Q: How does an antibody grip a site that mixes greasy side chains, prolines, acids and exposed backbone? That is the problem posed by an ABM domain-containing protein from Thalassotalea.

The target is: MIHRVNQFYAADNQAQSLKEFFQELVDYINNSEGCMGCQLLQDEQDDSHFVILEQWQTKEAHQASLNQYPADKMQAAMPLFGKPPEGDYYTLIKE

The starting antibody Fv is: VH: QVQLQQSGAELVKPGASVKLSCKASGYTFTVSFMNWVRQRPEQGLEWIGWIFTANGNIQYNEKFKGKATLTTDTSSSTAYMQLSRLTSEDSAVYFCARLEWFRQLDYWGQGTLVTVSA VL: DIVMTQSPATLSVTPGDRVSLSCRASQSISSRLHWYQQKSHESPRLLIKYASELESGIPSRFSGSGSGSDFTLSINSVEPEDVGVYYCQNGYGDPLTFGAGTKLELK

The predicted pose of the binder on its target:
Amino acid sequence: MIHRVNQFYAADNQAQSLKEFFQELVDYINNSEGCMGCQLLQDEQDDSHFVILEQWQTKEAHQASLNQYPADKMQAAMPLFGKPPEGDYYTLIKE
Amino acid sequence: QVQLQQSGAELVKPGASVKLSCKASGYTFTVSFMNWVRQRPEQGLEWIGWIFTANGNIQYNEKFKGKATLTTDTSSSTAYMQLSRLTSEDSAVYFCARLEWFRQLDYWGQGTLVTVSA
Amino acid sequence: DIVMTQSPATLSVTPGDRVSLSCRASQSISSRLHWYQQKSHESPRLLIKYASELESGIPSRFSGSGSGSDFTLSINSVEPEDVGVYYCQNGYGDPLTFGAGTKLELK
């Protein structure tokens, strides 16, 4: 099991729209093969800052889900983002 | 098949401005951050900034604020960088480069040489 | 700004040598470190992303390792076409910053 932690940032005045897009994205991620869980978080002090915590059986399962996401939906969401996202893989050390 | 084709070399006088272009093909222009990078031999590669082609958002390196202005024309899939108030220290090769989602520059243009000479 | 320090500045090699190029970040950048090759009169080319992921089309003699603040690019058997300058790039935060480069040259 591997954890994926992604951070995303909304464009000015797009925080609510990006939140709605991410709520739909979380449903897609939860239905992806090899997904073990997914949590969407919004920064308490910055409505434009989101974190998505994902649990995957393998890195390959995460990458496959990312590559299979509909390109037209991703393209339509692009204007909602303010800057490049950040993301890394983590191993679970302690619960 | 991704290509970034940059405009030709520029020879300009001190105090002038120049506008460089970077025409993209082989991918959907509006899904990426277009970056500009300066290369002077003694200083290596310097990141100038990016423009997000989907919405026009821009991030500048503080060093280049007031020197560089980034724009796009989505109808022609072209990114532009204007350099103003040129001095001999602005003589360099300028690259455009596509930033893939998680901050790597996966495709680069061929570079445009700018020479500032009195 | 995150300062990227590369060493050595120049590395003279013989074809077939195994070589290692060092890159150190001034703070932890996790695995968000990317490597580029620039041959003479060419633009940079992405070699390795996320410290260790080989970019498509790059020869398997190239590999990367490290995390946190210390990273290494390795070439397990240098070929003459590998001559050029190698740059590491911080992918963690803004601004994007590059190391000063390591020049790989033939003896």

A: It has to cover nonpolar surface while giving partners to the polar groups it buries. All structures and binding effects here are computed, not measured. Numbering runs sequentially along each chain, and each round is compared with the baseline, the best design so far.

Q: I'd welcome your opinion on whether heavy Phe102Val + heavy Arg103Ile + light Arg32Ser pushes affinity up or down.

A: Far down, in the prediction. Heavy Phe102 rests against target Asn6 and Pro85 through Gly87, whereas valine holds no steady contact. Heavy Ile103 loses arginine's hydrogen bond to the backbone of target Pro84, and light Ser32 loses the salt bridges to target Glu86 and Asp88. The blame cannot be divided.

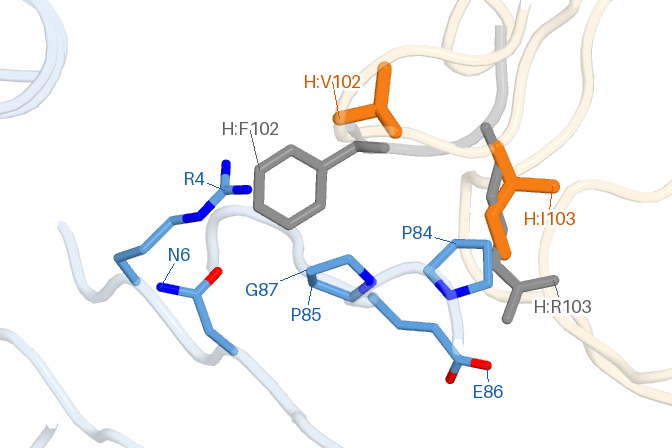
Heavy Phe102Val + heavy Arg103Ile near target Pro84 through Gly87, with old side chains gray, new ones orange and target residues blue. Here and below, any dashes link polar atoms that lie close in one sampled model; the text follows the consensus of the predictions, so the two can differ.

Q: Give me a call on heavy Phe102Leu + light Ser31Tyr + light Tyr92Asn: keep, cut, or indifferent?

A: Cut; predicted binding worsens. Heavy Leu102 gives up the ring's contacts and only grazes target Arg4, so being hydrophobic seems insufficient there. Light Tyr31 loses a faint contact with target Asp88, while light position 92 still brushes target Glu86.

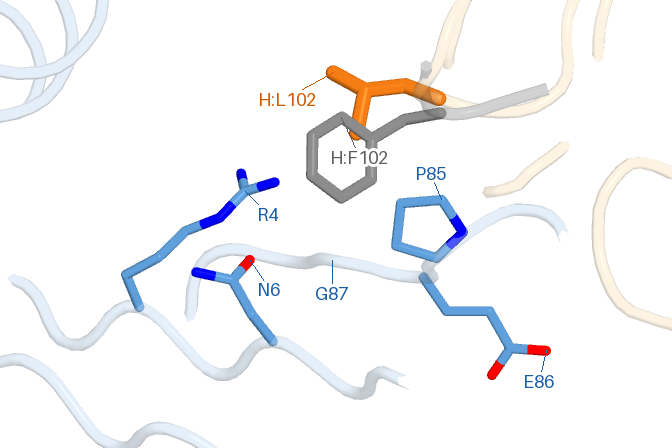
Heavy Phe102Leu beside target Arg4, Asn6 and Pro85.

Q: In which direction does heavy Phe102Gly + light Tyr50Arg push binding?

A: Downward, as modelled. Neither new residue keeps a steady contact, where the heavy phenylalanine lay along target Pro85 through Gly87 and the light tyrosine skimmed target Gly87 and Asp88. Light Arg32 also loses its packing against target Glu86 and Asp88.

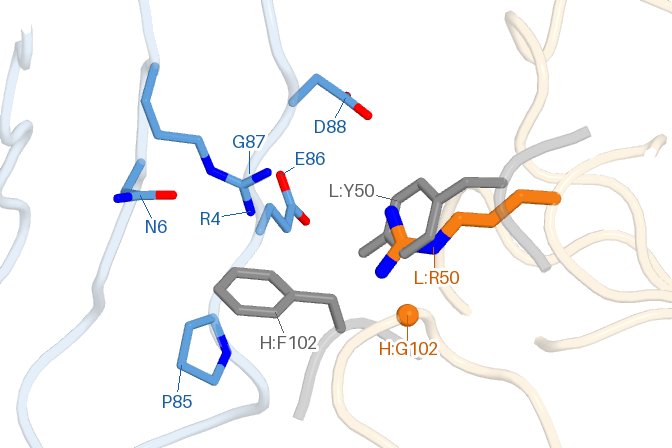
Heavy Phe102Gly + light Tyr50Arg along target Pro85 through Asp88.

Q: After heavy Thr30Gln + heavy Trp101Val, does the binder attach better than before?

A: No, it is predicted to attach far less well. The variant cannot be placed reliably, so its contacts are unknown. In the baseline, heavy Thr30 is peripheral, while heavy Trp101 covers target Phe8, Met78, Phe81 and Pro85. Shrinking that large ring is the likelier cause.

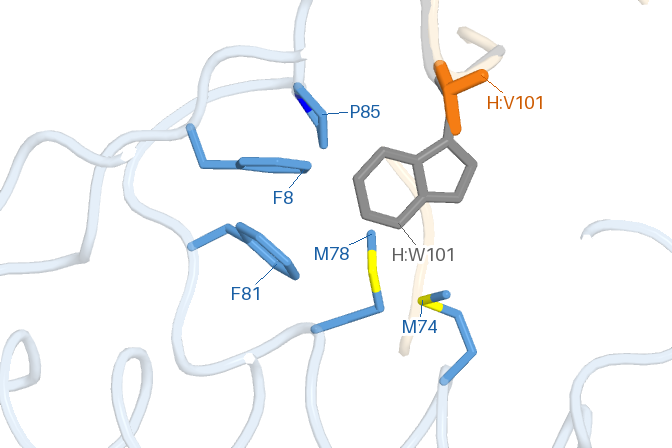
Heavy Trp101Val with target Phe8, Met78, Phe81 and Pro85.

Q: Does heavy Phe33Asn + light Ser31Tyr move affinity up or down?

A: Predicted affinity falls sharply, again with no trustworthy bound structure. Heavy Phe33 normally lies against target Lys83 and Pro84, and a small amide probably covers their hydrocarbon poorly, though the light substitution may contribute.

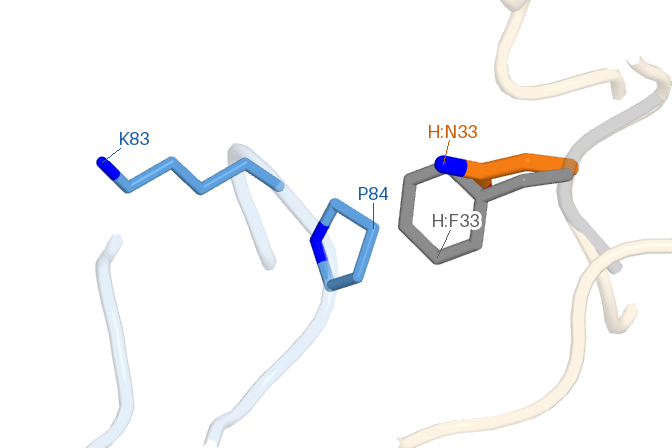
Heavy Phe33Asn near target Lys83 and Pro84, with the variant laid onto the earlier design's pose.

Q: Keep, cut, or indifferent for heavy Phe33Leu + light Tyr50Trp + light Asp94Ser?

A: Cut; computed binding is much worse, and the pose is too uncertain to read. In the baseline, light Tyr50 makes only glancing contact and light Asp94 nothing steady. Suspicion therefore falls on losing the ring at heavy 33, without proof.

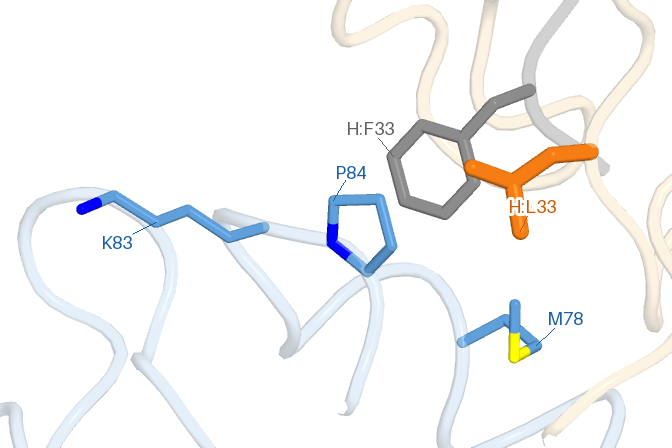
Heavy Phe33Leu with target Met78, Lys83 and Pro84.

Q: Which way does heavy Asn57Ile + heavy Trp101Gly push binding?

A: Steeply downward, by prediction. Heavy Gly101 retains just a trace of contact with target Pro85, abandoning the rest of the nonpolar patch, which plausibly explains the drop. Heavy Ile57 trades a hydrogen bond to the backbone of target Gly82 for contact with target Ala11.

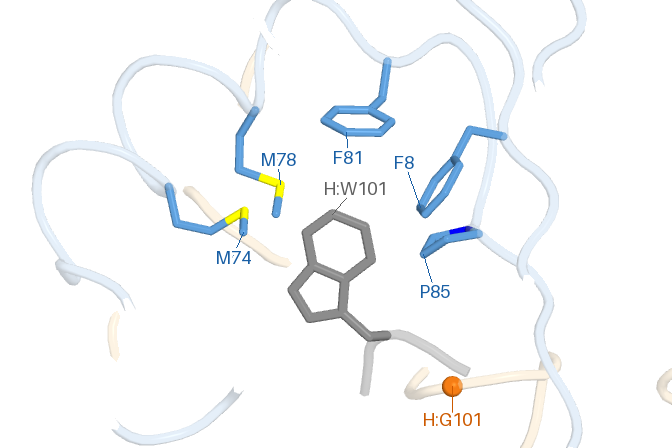
Heavy Trp101Gly facing target Phe8, Met78, Phe81 and Pro85.

Q: Could you say whether heavy Trp50Tyr + heavy Phe102His + light Arg32Leu makes the binder attach better?

A: No, it is expected to attach much less well. Heavy Tyr50 keeps target Pro84 but loses Lys83, heavy His102 merely skims target Arg4 and Gly87, and light Leu32 meets target Asp88 without a salt bridge. Gains elsewhere, including a hydrogen bond from heavy Arg103 to the backbone of target Pro85, do not compensate.

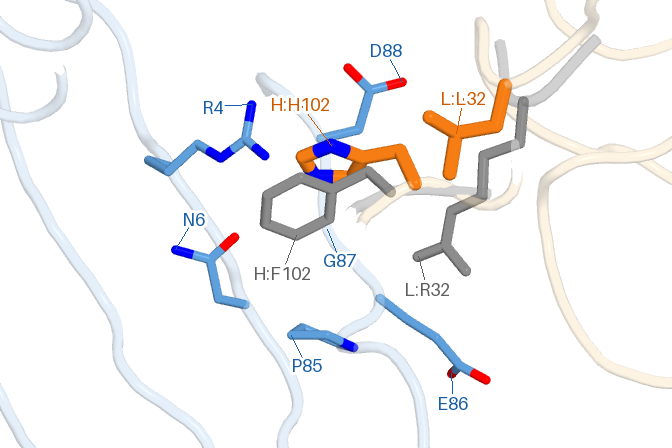
Heavy Phe102His + light Arg32Leu near target Arg4, Glu86 and Asp88.

Q: What is your opinion of heavy Val31Thr + light Arg32Asn: affinity up or down?

A: Up, in the prediction, and this becomes the baseline. Heavy Thr31 keeps target Gln75 but releases Met78, and light Asn32 surrenders the salt bridges. However, light Ser31 now hydrogen-bonds to target Asp88 through side chain and backbone, and heavy Arg103 bonds to the backbone of target Pro85. That network may outweigh the lost charge pairing.

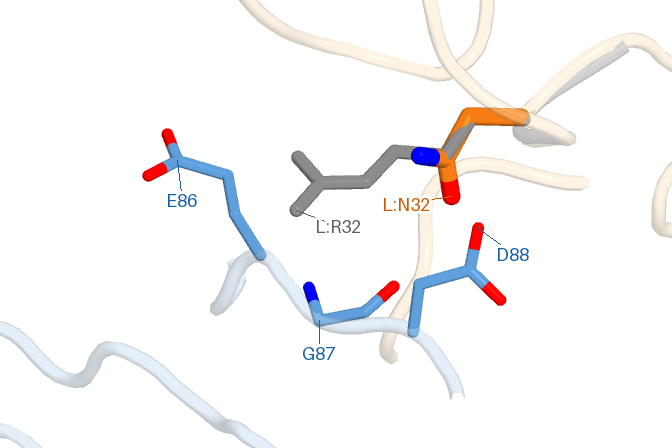
Light Arg32Asn beside target Glu86, Gly87 and Asp88.

Q: Give me a call on heavy Phe102Asn + light Asn32Arg.

A: Keep; modelled binding improves, and both carry forward. Where phenylalanine only packed, heavy Asn102 pairs backbone to backbone with target Pro85 and hydrogen-bonds to target Asp88 and the Gly87 backbone. An amide both donates and accepts, which should suit an exposed strand. Heavy Trp101 shifts from target Met78 and Phe81 toward Asn6 and Glu86. The restored light Arg32 regains its salt bridges, so neither substitution earns sole credit.

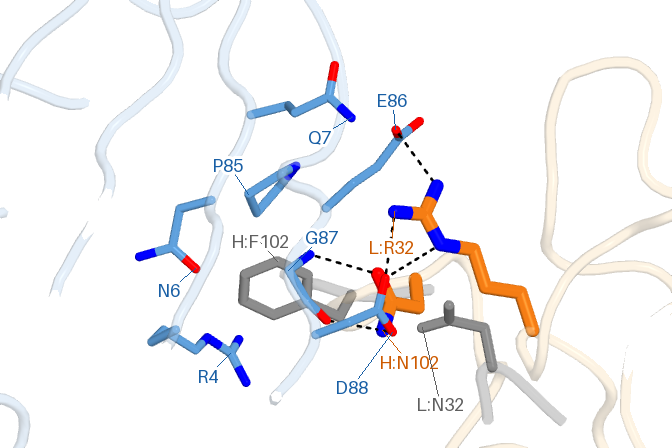
Heavy Phe102Asn + light Asn32Arg along target Pro85 through Asp88.

Q: In which direction does heavy Phe29Leu + heavy Phe52Asn + heavy Asn57Ile push binding?

A: Upward, as computed, and all three join the baseline. Heavy Asn52 replaces ring contacts with hydrogen bonds to the backbone of target Met78 and Phe81. Heavy Ile57 again exchanges target Gly82 for Ala11, and heavy position 29 has no steady contact either way. Nearby, heavy Thr30 gains a hydrogen bond to target Gln75, and heavy Phe33 reaches target Met78. Satisfying the backbone is an appealing explanation, but it is not isolated.

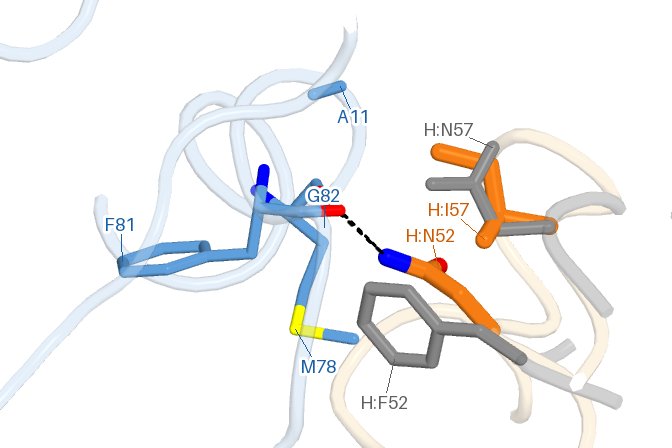
Heavy Phe52Asn + heavy Asn57Ile with target Ala11, Met78, Phe81 and Gly82.

Q: Does the binder attach better after heavy Asn102Asp + heavy Arg103Gly?

A: No, predicted attachment weakens. Heavy Asp102 loses the bonds to target Pro85 and Gly87 and only brushes target Leu66. Heavy Gly103 forfeits arginine's contact with target Pro84 and the salt bridge it makes to target Glu86 in this baseline.

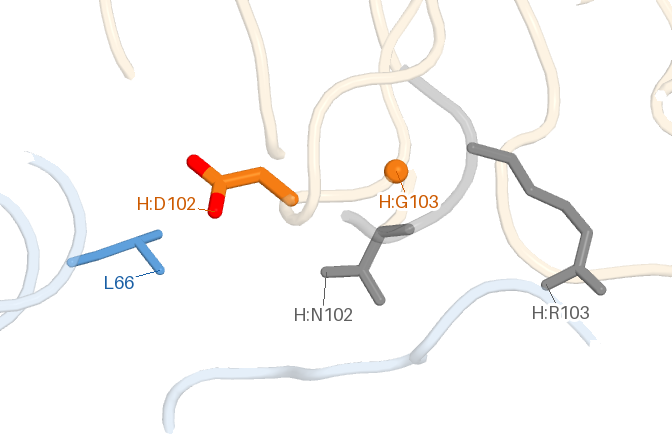
Heavy Asn102Asp + heavy Arg103Gly near target Leu66, with the old binder laid onto the new pose.

Q: Up or down for affinity with heavy Thr30Gly + heavy Asn52Leu + heavy Arg103Pro?

A: Far down, as modelled. Heavy Gly30 loses the bond to target Gln75, and heavy Pro103 lets go of target Pro84 and Glu86. Heavy Leu52 touches target Phe81 but, though similar in size to asparagine, cannot reproduce its hydrogen bonds.

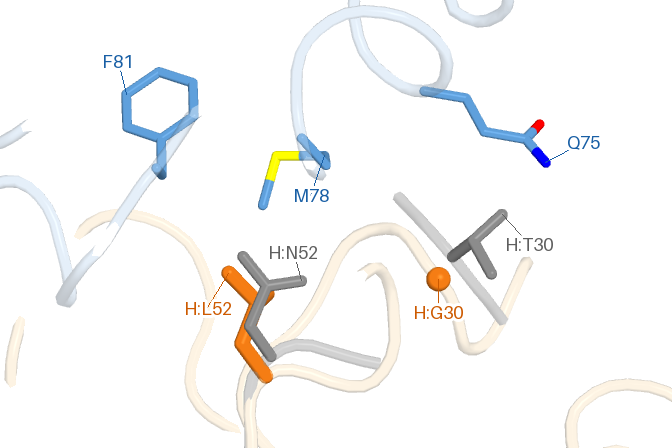
Heavy Asn52Leu + heavy Thr30Gly with target Gln75, Met78 and Phe81.

Q: Is heavy Asn102Asp + light Asp94Glu a keep, a cut, or indifferent?

A: A cut; predicted binding worsens. The contacts do not explain it: heavy Asp102 preserves the bonds to target Pro85 and Gly87, and light Glu94 adds only a faint touch on target Pro84. Negative charge near target Glu86 and Asp88 may be the cost.

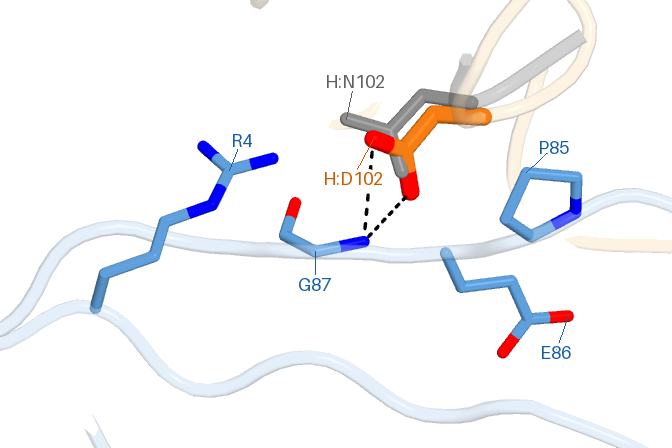
Heavy Asn102Asp beside target Arg4 and Pro85 through Gly87.

Q: Where does heavy Trp101Gly + heavy Asn102Asp push binding?

A: Downward, by prediction. Heavy Gly101 loses the tryptophan's contacts with target Asn6, Phe8, Leu66 and Pro85 through Gly87. Heavy Asp102 drops the bond to target Pro85 and finds a salt bridge with target Arg4, apparently too little in return.

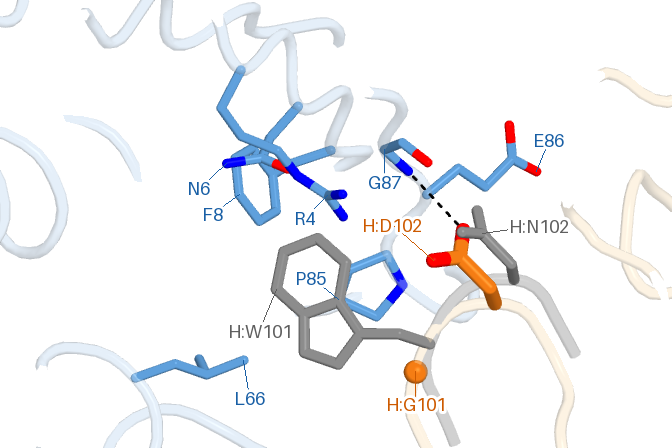
Heavy Trp101Gly + heavy Asn102Asp with target Arg4, Phe8, Leu66 and Pro85.

Q: With heavy Thr30Ala + light Ser30Asn, does it attach better than before?

A: No, about as before in the model, so the baseline stands. Heavy Ala30 still touches target Gln75 without the hydrogen bond, while light Asn30 gains one to target Asp88 and light Glu53 another to target Gln63. These changes may cancel, or each may matter little.

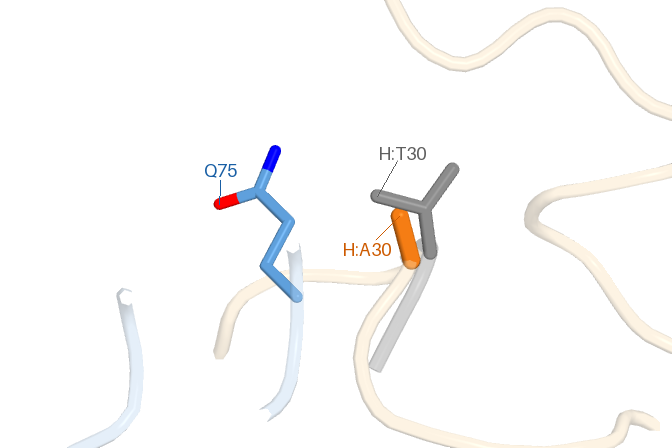
Heavy Thr30Ala next to target Gln75.

Q: Would you say heavy Thr31Lys + heavy Asn55Asp sends affinity up or down?

A: Down, as computed. Heavy Lys31 keeps target Gln75 and adds Ala71, but heavy Asp55 loses the hydrogen bonds to the backbone of target Pro79 and Phe81. Charged aspartate cannot donate to carbonyls, making it the likelier culprit.

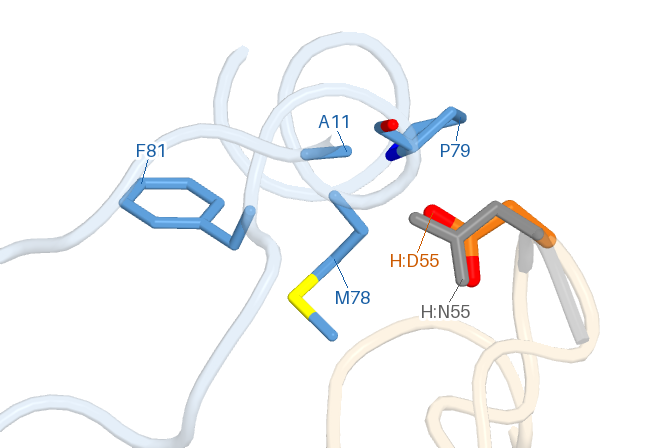
Heavy Asn55Asp near target Pro79 and Phe81.

Q: What is your call on heavy Phe33Trp + light Glu53Asp?

A: Indifferent; predicted binding is flat, and neither is adopted. Heavy Trp33 keeps target Met78, Lys83 and Pro84 and adds Phe81 and Pro85, while light position 53 stays marginal. Broader contact need not bring a benefit.

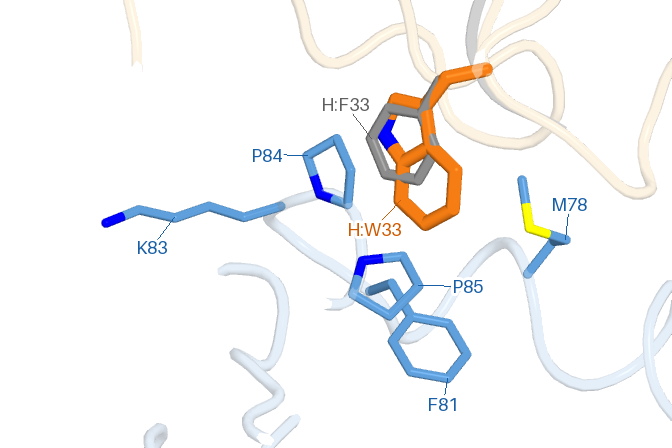
Heavy Phe33Trp with target Met78, Phe81 and Lys83 through Pro85.

Q: Which design comes out best overall?

A: The one carrying heavy Phe29Leu + Val31Thr + Phe52Asn + Asn57Ile + Phe102Asn, with the original light chain. Its predicted binding is far better than the start's, and its interface is confidently modelled.

Its sequence is: VH: QVQLQQSGAELVKPGASVKLSCKASGYTLTTSFMNWVRQRPEQGLEWIGWINTANGIIQYNEKFKGKATLTTDTSSSTAYMQLSRLTSEDSAVYFCARLEWNRQLDYWGQGTLVTVSA VL: DIVMTQSPATLSVTPGDRVSLSCRASQSISSRLHWYQQKSHESPRLLIKYASELESGIPSRFSGSGSGSDFTLSINSVEPEDVGVYYCQNGYGDPLTFGAGTKLELK

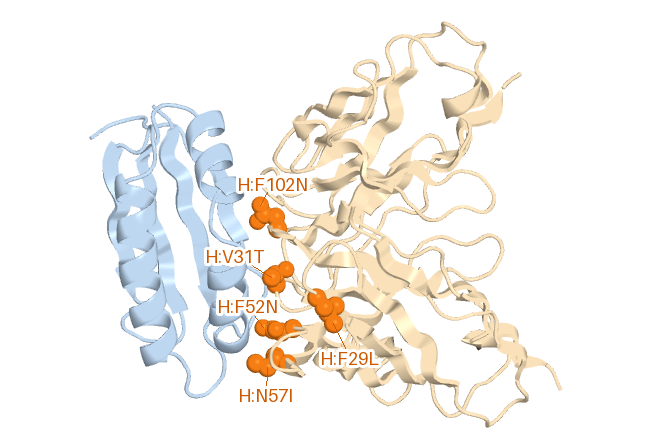
The whole final complex, with the target pale blue, the binder pale orange and side chains that differ from the start as orange spheres.

Q: So what does this target want from a binder?

A: The predictions favor neutral amides along its exposed backbone: heavy Asn52 and Asn55 at target Met78, Pro79 and Phe81, and heavy Asn102 at target Pro85 and Gly87. They favor aromatic rings over its nonpolar surface, with heavy Trp101 on target Phe8, Leu66 and Pro85, and heavy Phe33 and Trp50 on target Lys83 and Pro84. Heavy Arg103 pairs with target Glu86, and light Arg32 with target Glu86 and Asp88, although one improved design does without the light arginine.

Since the substitutions come in groups, these preferences are inferences. On the heavy chain, they argue against shrinking Trp101, removing the ring at 33, stripping Arg103, placing aliphatic side chains at 52 or 102, and putting aspartate at 55 or 102.